# Side-chain swaps in a minibinder against a Listeria N-acetyltransferase

The target is an N-acetyltransferase from Listeria, or possibly one domain of it. Its site combines helices and loops, with aromatic and aliphatic side chains lying among charged ones.

Target sequence: MVSIQKLTKDNFHETAKLEVHPHQKTFVAENWYSIIEASFEETYHSLVIYADNMPVGYAMYGMDTDDGEFWLVRFMTGKEHQGKGYGGDALEQIIEIVKNLPEKPARLRLSYEPDNTVAEKFYAKYGFEKTGEIIDGEAVADLWFKR

Starting minibinder, 94 residues: MLTEKQREVFEKYHGRLGIKFEGEGMVDEKVLYLYRKLKEKNPEMAELFFKFVVLFNQIEDEEDREEFKEAMESFLGDVIEFLFDLAEKLEREQ

This is the structural model for those sequences.
């Protein structure tokens, strides 16, 4: 059973260690950076993806203060937990969380590397459509909420 | 804190901290952002954060890198707990 929880003092260690790819020469796993970054960005929210009682992924959404838009800034499942449907279940729940925020955003935005066809197909399955925009070298896709 | 082996690795490479940082291109902008933000809250943690990043980039031995990475992750856990505690304190003061 997939569930979404806030990041807490009790779950951040296991969550921060989750990686998509082993990085022998990198600083640390990227989740460590994102968790600390979210502590300083008041509009960013860190979420933990659970399968039953086990952290299997991490997500961060936030409002970009420059344009007022809500972005799915980071979304990952640990490599040992991929291919089990957890990502899709988590994404559906996160979409509902953002849709039902008090701000009532019109859309949820995200980006990915232009040649990342796996990400493109995955997000398209859940209604994200490429806008044609490229921001910081990444393709932008939007999910417009129906209300 | 650091284990004995982690401390030995840190001290093996500690002398390299005496080399002054010579340019912004030597350090990732994301690292500089976190350093600046952390410095506003805890200057001593910020300096240690920066030292870990600089030293990690200089370690070539795989076993030393693994021990150092484990020490780094332990330290980052301390940073995150500090930030959680600070946020809780600020909420109570409202």
């Amino acid at each position: 059973m997939v569930s979404i929880q806030k990041l807490t003092k009790d779950n951040f260690h296991e969550t921060a260690k989750l990686e998509v790819h082993p990085h022998q020469k990198t600083f640390v796993a990227e989740n460590w950076y994102s968790i600390i970054e979210a502590s300083f960005e008041e509009t960013y929210h860190s979420l933990v993806i659970y399968a039953d009682n086990m952290p299997v992924g991490y997500a961060m959404y936030g409002m970009d203060t420059d344009d007022g838009e809500f972005w799915l800034v980071r979304f990952m499942t640990g490599k040992e937990h991929q291919g089990k449907g957890y990502g899709g279940d988590a994404l559906e729940q996160i979409i509902e969380i953002v849709k039902n925020l008090p701000e009532k955003p019109a859309r949820l935005r995200l980006s990915y590397e232009p040649d990342n066809t796996v990400a493109e197909k995955f997000y398209a399955k859940y209604g994200f459509e490429k806008t044609g925009e490229i921001i910081d070298g990444e393709a932008v896709a939007d999910l417009w909420f129906k209300r | 804190m650091l284990t004995e082996k982690q401390r030995e690795v840190f001290e093996k490479y500690h002398g390299r901290l005496g080399i002054k940082f010579e340019g912004e291109g030597m350090v990732d902008e994301k690292v500089l952002y976190l350093y600046r933000k952390l410095k506003e809250k805890n200057p001593e943690m910020a300096e240690l954060f920066f030292k870990f990043v600089v030293l990690f980039n200089q370690i070539e031995d795989e076993e030393d890198r693994e021990e150092f990475k484990e020490a780094m992750e332990s330290f980052l856990g301390d940073v995150i707990e500090f930030l959680f505690d600070l946020a809780e304190k600020l909420e109570r003061e409202q």

All structures here are computer models, and all binding effects are predicted from them rather than measured.

Initially, binder helix 2 lies against target Tyr33 and Phe40, helix 3 covers target Phe27, and helix 4 runs across target Trp32, Ile36 and Phe12. Each mutant is made from, and compared with, the template, meaning the best design so far. Swaps always refer to binder residues.

## Phe49Lys/Leu76Ile/Ile80Val

Per the model, binding after Phe49Lys/Leu76Ile/Ile80Val moves sharply downward. In the template, Phe49 meets target Phe27, while Leu76 and Ile80 pack around target Trp32. The mutant cannot be placed reliably. Adding a charge while reshaping and shortening the aliphatic side chains probably spoils this hydrophobic fit. The starting design remains the template.

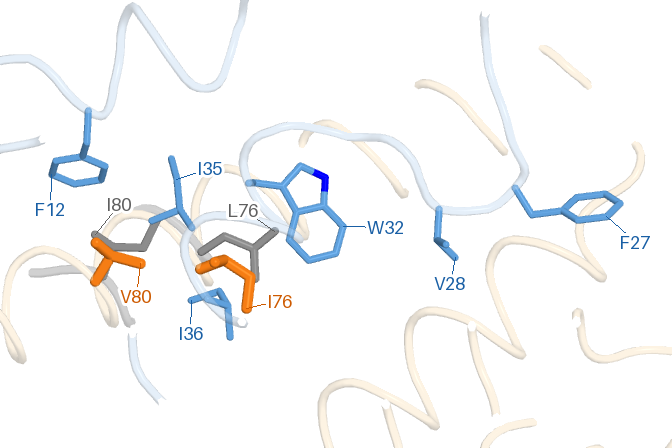
Ile80Val and Leu76Ile near target Phe12, Trp32 and Ile36, with old side chains gray, new ones orange and target residues blue. Throughout, dashed lines are the polar contacts of just the one model drawn; the text goes by what most predictions agree on, which may be fewer bonds.

## Val53Met/Phe84Trp/Asp85Trp

Predicted affinity following Val53Met/Phe84Trp/Asp85Trp turns out much lower. Val53 normally touches target Phe27, Phe84 rests on the target's Leu7–Lys9 loop, and Asp85 forms a salt bridge with that lysine. No dependable complex emerges, perhaps because the larger side chains crowd the interface and the charge pair is gone. The template stands.

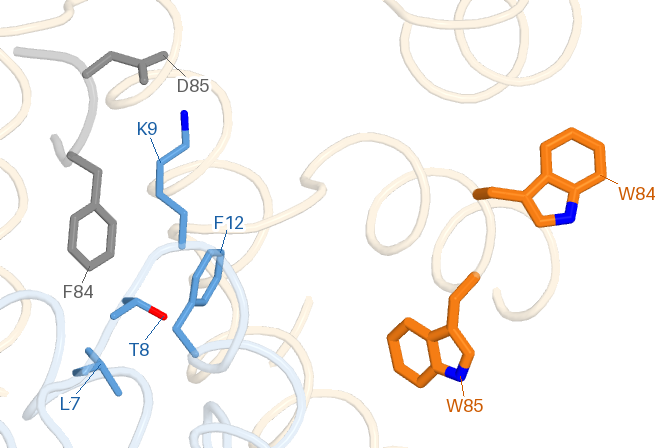
Phe84Trp and Asp85Trp, overlaid on the template's pose, beside target Leu7, Thr8, Lys9 and Phe12.

## Tyr33Phe/Leu76Pro/Ile80Val

With Tyr33Phe/Leu76Pro/Ile80Val, modelled affinity falls steeply. Binder Tyr33 loses the hydroxyl suited to its hydrogen bond with target Glu41. Proline, lacking a backbone amide hydrogen, may distort helix 4 where it meets target Trp32, although the mutant's placement is uncertain. The swaps are dropped.

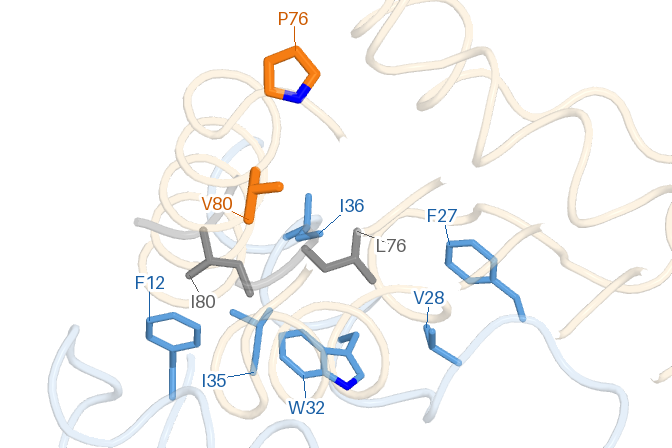
Leu76Pro and Ile80Val, overlaid on the template's pose, near target Val28, Trp32 and Ile36.

## Arg65Glu/Val79Glu/Glu81Asp

Incorporating Arg65Glu/Val79Glu/Glu81Asp is expected to reduce affinity greatly. In the template, Arg65 has no lasting target contact, Val79 grazes target Ile36, and Glu81 leans on target Phe12. A carboxylate beside isoleucine and a shorter reach toward phenylalanine could both hurt, but there is no trustworthy structure to check. The template is kept.

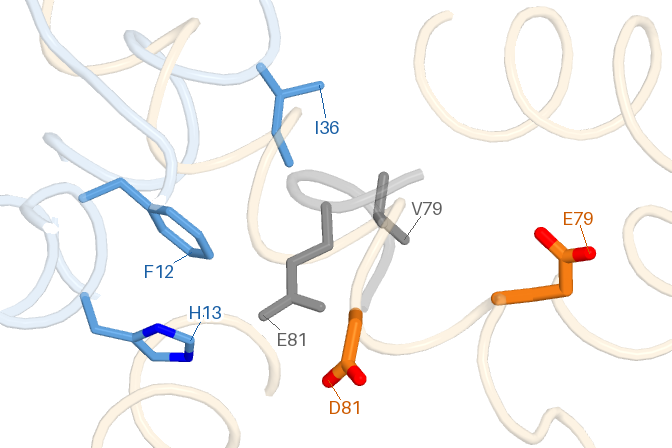
Glu81Asp and Val79Glu, overlaid on the template's pose, near target Phe12, His13 and Ile36.

## Lys37Leu/Ile80Met/Phe84Thr

Under Lys37Leu/Ile80Met/Phe84Thr, predicted binding suffers badly. Template Lys37 lies against target Phe40, and Ile80 nests among target Phe12, Trp32, Ile35 and Ile36. The new contacts are unresolved, but methionine may fit that cluster poorly, and threonine offers the target loop far less surface than Phe84 does. Nothing carries forward.

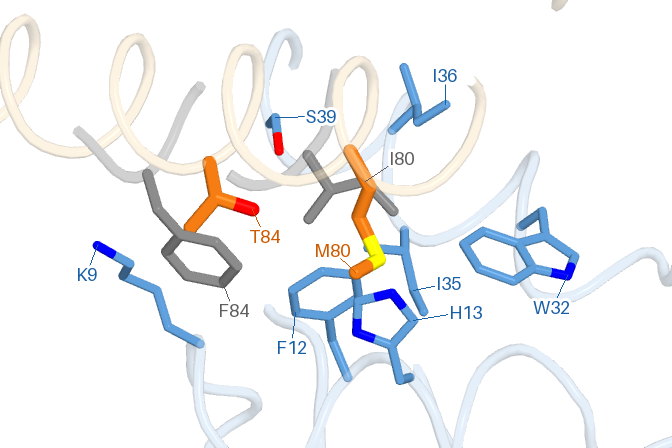
Ile80Met and Phe84Thr, overlaid on the template's pose, among target Lys9, Phe12, Trp32 and Ile36.

## Tyr33Phe/Leu34Arg/Leu38His

Modelled binding after Tyr33Phe/Leu34Arg/Leu38His moves downward. The template's leucines cover target Ile36 and Phe40, among other residues. In the mutant the binder shifts: Arg34 and His38 both engage target Glu30, and Phe33 moves toward target Glu138. Arg34 also approaches the like charge of target Arg74. The new polar contacts apparently fail to repay the lost hydrophobic packing, and the template stays.

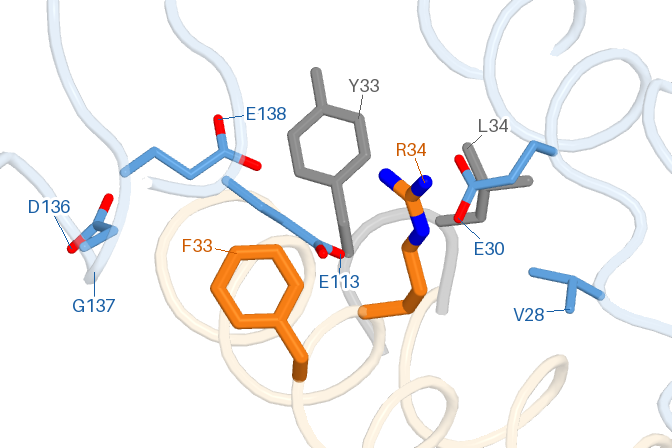
Leu34Arg and Tyr33Phe near target Glu30, Glu113 and Glu138, with the old binder overlaid on the new pose.

## Tyr33Ile/Ile80Leu/Asp85Leu

Computed affinity following Tyr33Ile/Ile80Leu/Asp85Leu turns out far lower. These aliphatic side chains can reproduce neither the hydrogen bond to target Glu41 nor the salt bridge to target Lys9, and position 80 changes its branching. Any of these changes might explain why the binder finds no clear seat. The template is unchanged.

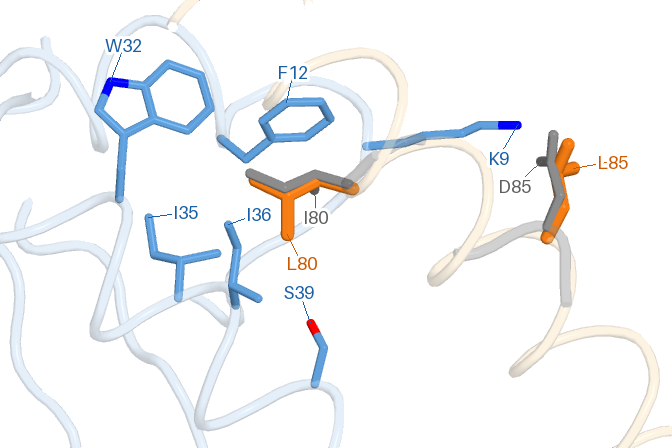
Ile80Leu and Asp85Leu near target Lys9, Phe12, Trp32 and Ile36.

## Lys30Ile/Lys37Tyr/Phe84His

With Lys30Ile/Lys37Tyr/Phe84His, predicted affinity falls sharply. Binder Lys30 and Lys37 lie on target Tyr33 and Phe40 respectively, a reminder that lysine's flexible hydrocarbon stem can pack against rings. Stiffer replacements, or the smaller, more polar His84, may fit less well, though the pose is indeterminate. The mutant is set aside.

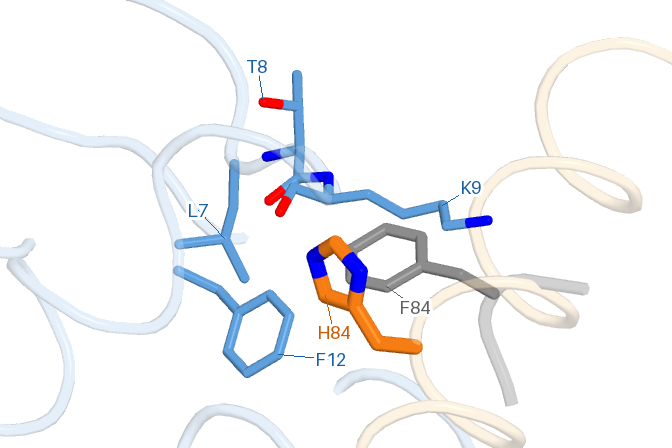
Phe84His, overlaid on the template's pose, beside target Leu7, Thr8, Lys9 and Phe12.

## Arg65Leu/Glu88Leu

Incorporating Arg65Leu/Glu88Leu is predicted to reduce affinity severely. Arg65 has no regular partner on the target, and Glu88 only brushes target Lys9, so the contacts explain neither the loss nor the absence of a reliable pose. The template holds.

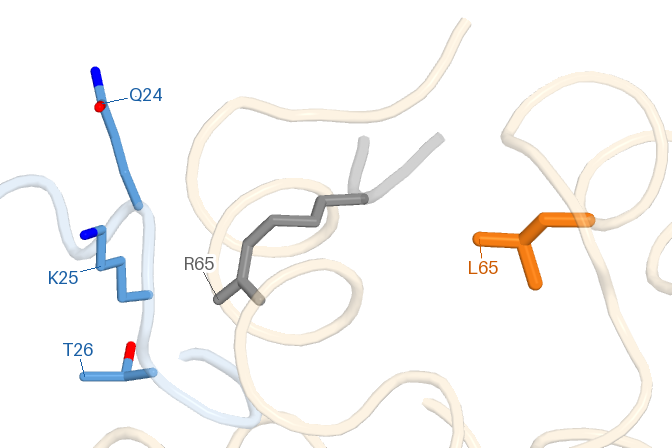
Arg65Leu, overlaid on the template's pose, near target Gln24, Lys25 and Thr26.

## Leu48His/Val53Asn/Met72Leu

In the case of Leu48His/Val53Asn/Met72Leu, computed binding suffers heavily. Val53 and Met72 both meet target Phe27, with Met72 also reaching target Val28, while Leu48 makes no consistent contact. With no credible complex, lost reach at 72 and disturbed internal packing at 48 remain conjectures. The swaps are discarded.

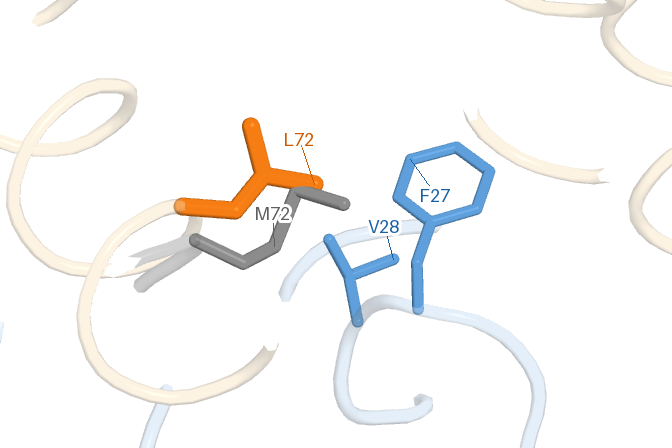
Met72Leu beside target Phe27 and Val28.

## Phe56Ile/Leu83Met

Per the model, binding after Phe56Ile/Leu83Met moves upward. Ile56 gives up phenylalanine's contact with target Phe27 and merely skims target Thr26, while Met83 keeps leucine's partners, target Ser39 and Phe40. Binder Val79 now settles onto target Ile36, and binder Met72 leaves Phe27. A subtle reseating may be responsible, but neither swap is isolated. This mutant becomes the template.

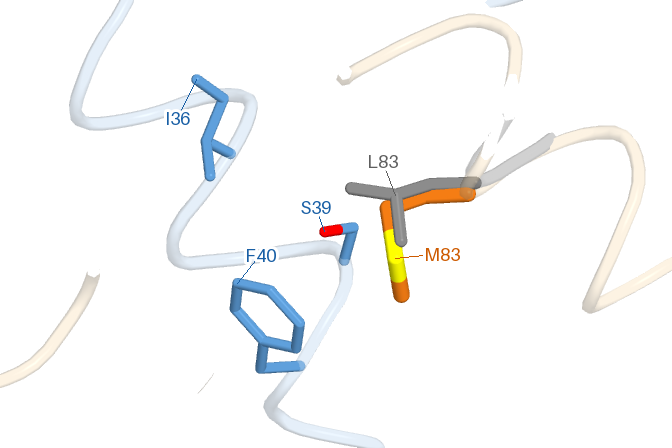
Leu83Met against target Ile36, Ser39 and Phe40.

## Lys37Tyr/Leu38Val

Expected affinity following Lys37Tyr/Leu38Val turns out much lower. Both original residues press on target Phe40, and the mutant has no well-defined placement. A bulky ring and a short, branched valine plausibly enclose that phenylalanine less well. Neither swap is kept.

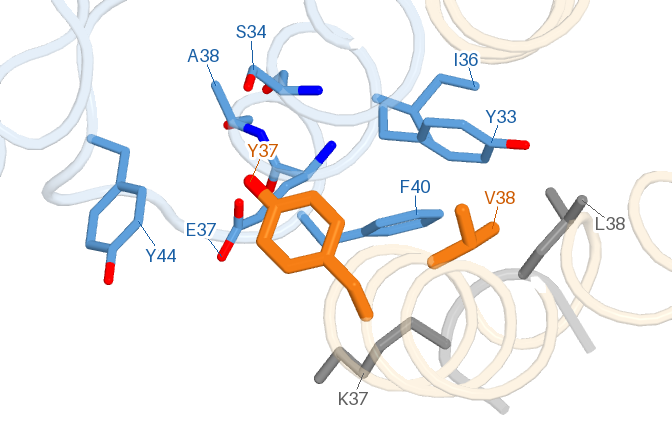
Lys37Tyr and Leu38Val, overlaid on the template's pose, near target Glu37, Phe40 and Tyr44.

## Lys41Val/Val53Asn/Met83Leu

With Lys41Val/Val53Asn/Met83Leu, predicted affinity rises greatly. Val41 packs against target Phe40, which lysine scarcely reaches. Asn53 turns a glancing contact with target Tyr33 into packing and a hydrogen bond, and the restored Leu83 holds target Ser39 and Phe40. Binder Lys30 gains a salt bridge to target Glu37, and binder Lys69 a hydrogen bond to the backbone of target Phe27.

Fuller coverage of the target's rings is a likely contributor. Val53Asn also appears in an earlier, much poorer mutant, which shows why a group's outcome cannot be assigned to one member. This mutant is the new template.

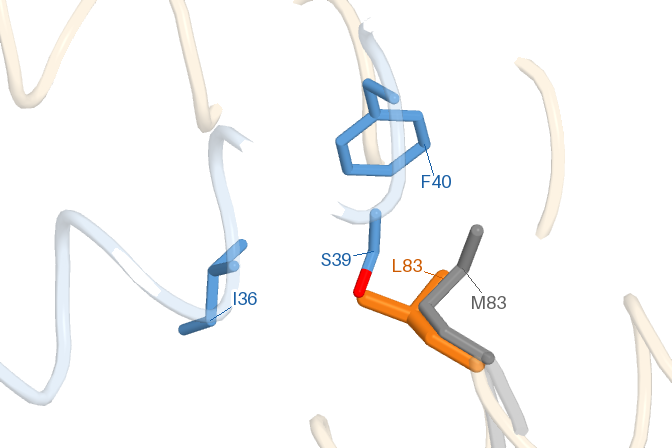
Met83Leu against target Ile36, Ser39 and Phe40.

## Glu62Tyr/Arg65Gly

Incorporating Glu62Tyr/Arg65Gly is expected to cut affinity sharply. Glu62 has no persistent target contact, but in this template Arg65 rests on target Phe27. Glycine removes that side chain and may loosen helix 4, although the mutant's pose is too uncertain to tell. The template is retained.

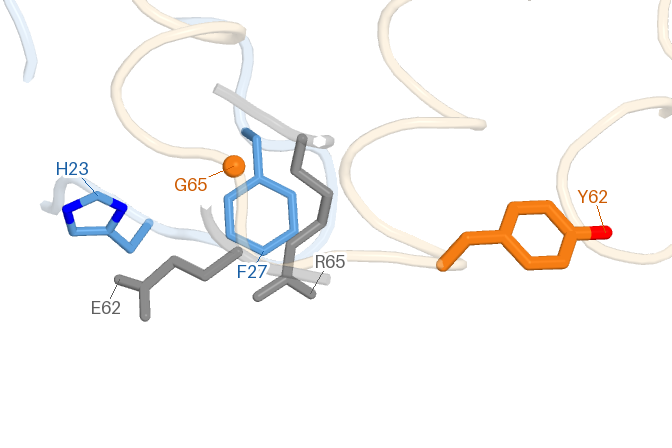
Arg65Gly and Glu62Tyr, overlaid on the template's pose, near target His23 and Phe27.

## Lys30Leu/Glu66Met/Glu73Asp

Under Lys30Leu/Glu66Met/Glu73Asp, modelled binding suffers severely. Leucine cannot keep Lys30's salt bridge to target Glu37, and aspartate shortens a side chain that lies on target Trp32; Glu66 has no stable partner across the interface. Either of the first two changes could account for the lack of a convincing complex. The swaps are dropped.

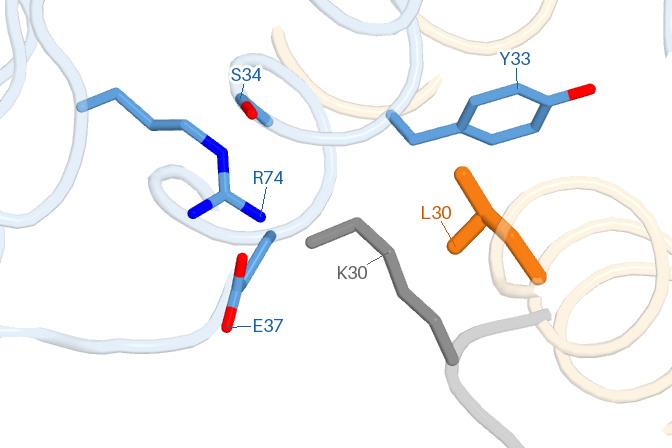
Lys30Leu, overlaid on the template's pose, near target Tyr33, Glu37 and Arg74.

## Asn53Tyr/Ile56Met/Gly77Ser

Predicted binding after Asn53Tyr/Ile56Met/Gly77Ser moves upward. Position 53 trades its hydrogen bond with target Tyr33 for packing against target Phe27. Met56 reaches target Val28, whereas isoleucine has no steady partner. Gly77 hardly meets target Phe12 and Trp32, but serine packs against the former and hydrogen-bonds to the latter.

Binder Lys30 and Val31 also gather on target Phe27 as binder Arg65 leaves it. Together, the gains seem to outweigh losses that include Lys30's salt bridge. All three swaps are kept.

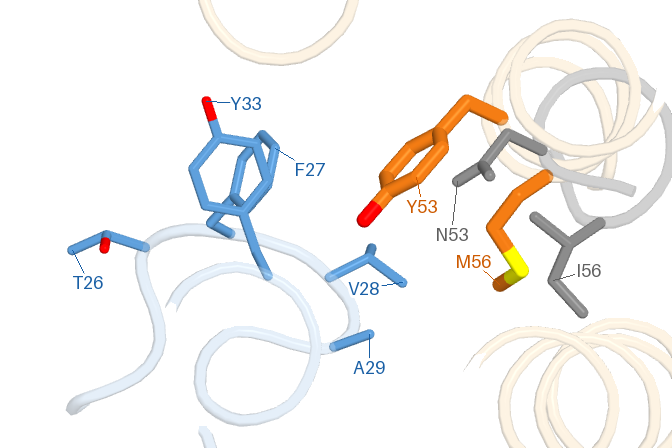
Asn53Tyr and Ile56Met near target Phe27, Val28 and Tyr33.

## What the target wants from a binder

The last mutant is the best overall, with predicted binding far above that of the starting design. Its net swaps are Lys41Val/Val53Tyr/Phe56Met/Gly77Ser, and its interface is modelled with confidence.

Final sequence: MLTEKQREVFEKYHGRLGIKFEGEGMVDEKVLYLYRKLKEVNPEMAELFFKFYVLMNQIEDEEDREEFKEAMESFLSDVIEFLFDLAEKLEREQ

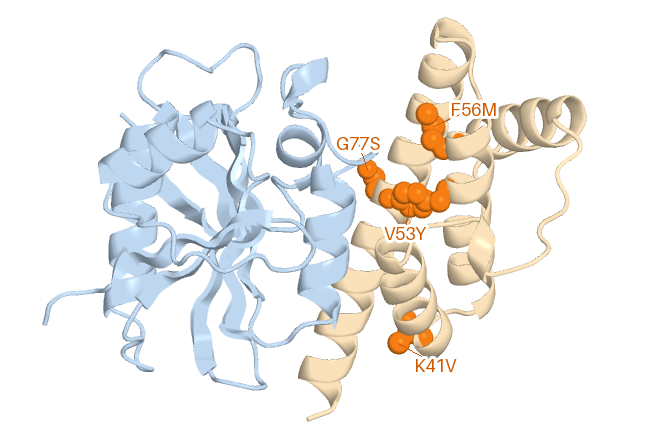
The final complex, with the target pale blue, the binder pale orange and side chains that differ from the start as orange spheres.

The predictions favor close, largely hydrophobic coverage of the target's aromatic rings. On binder helix 4, aliphatic Leu76, Val79 and Ile80 and aromatic Phe84 cover the patch around target Phe12, Trp32 and Ile36, with small, polar Ser77 adding a hydrogen bond. Target Phe40 is best served by the hydrocarbon of binder Lys37, Leu38, Val41 and Leu83, with methionine also tolerated at 83. The target's Phe27–Val28 loop suits a ring at binder position 53 together with flexible methionines at 56 and 72.

Around this core, the favored design keeps complementary polar pairs: binder Tyr33 with target Glu41, binder Lys69 with target Glu19, and binder Asp85 with target Lys9.

The predictions disfavor mutants that replace binder Ile80, Phe84, Lys30, Lys37 or Arg65, put charges at hydrophobic positions 34, 49 or 79, or introduce proline or glycine into helix 4. Because every swap comes in company, these preferences apply more securely to combinations than to any single residue.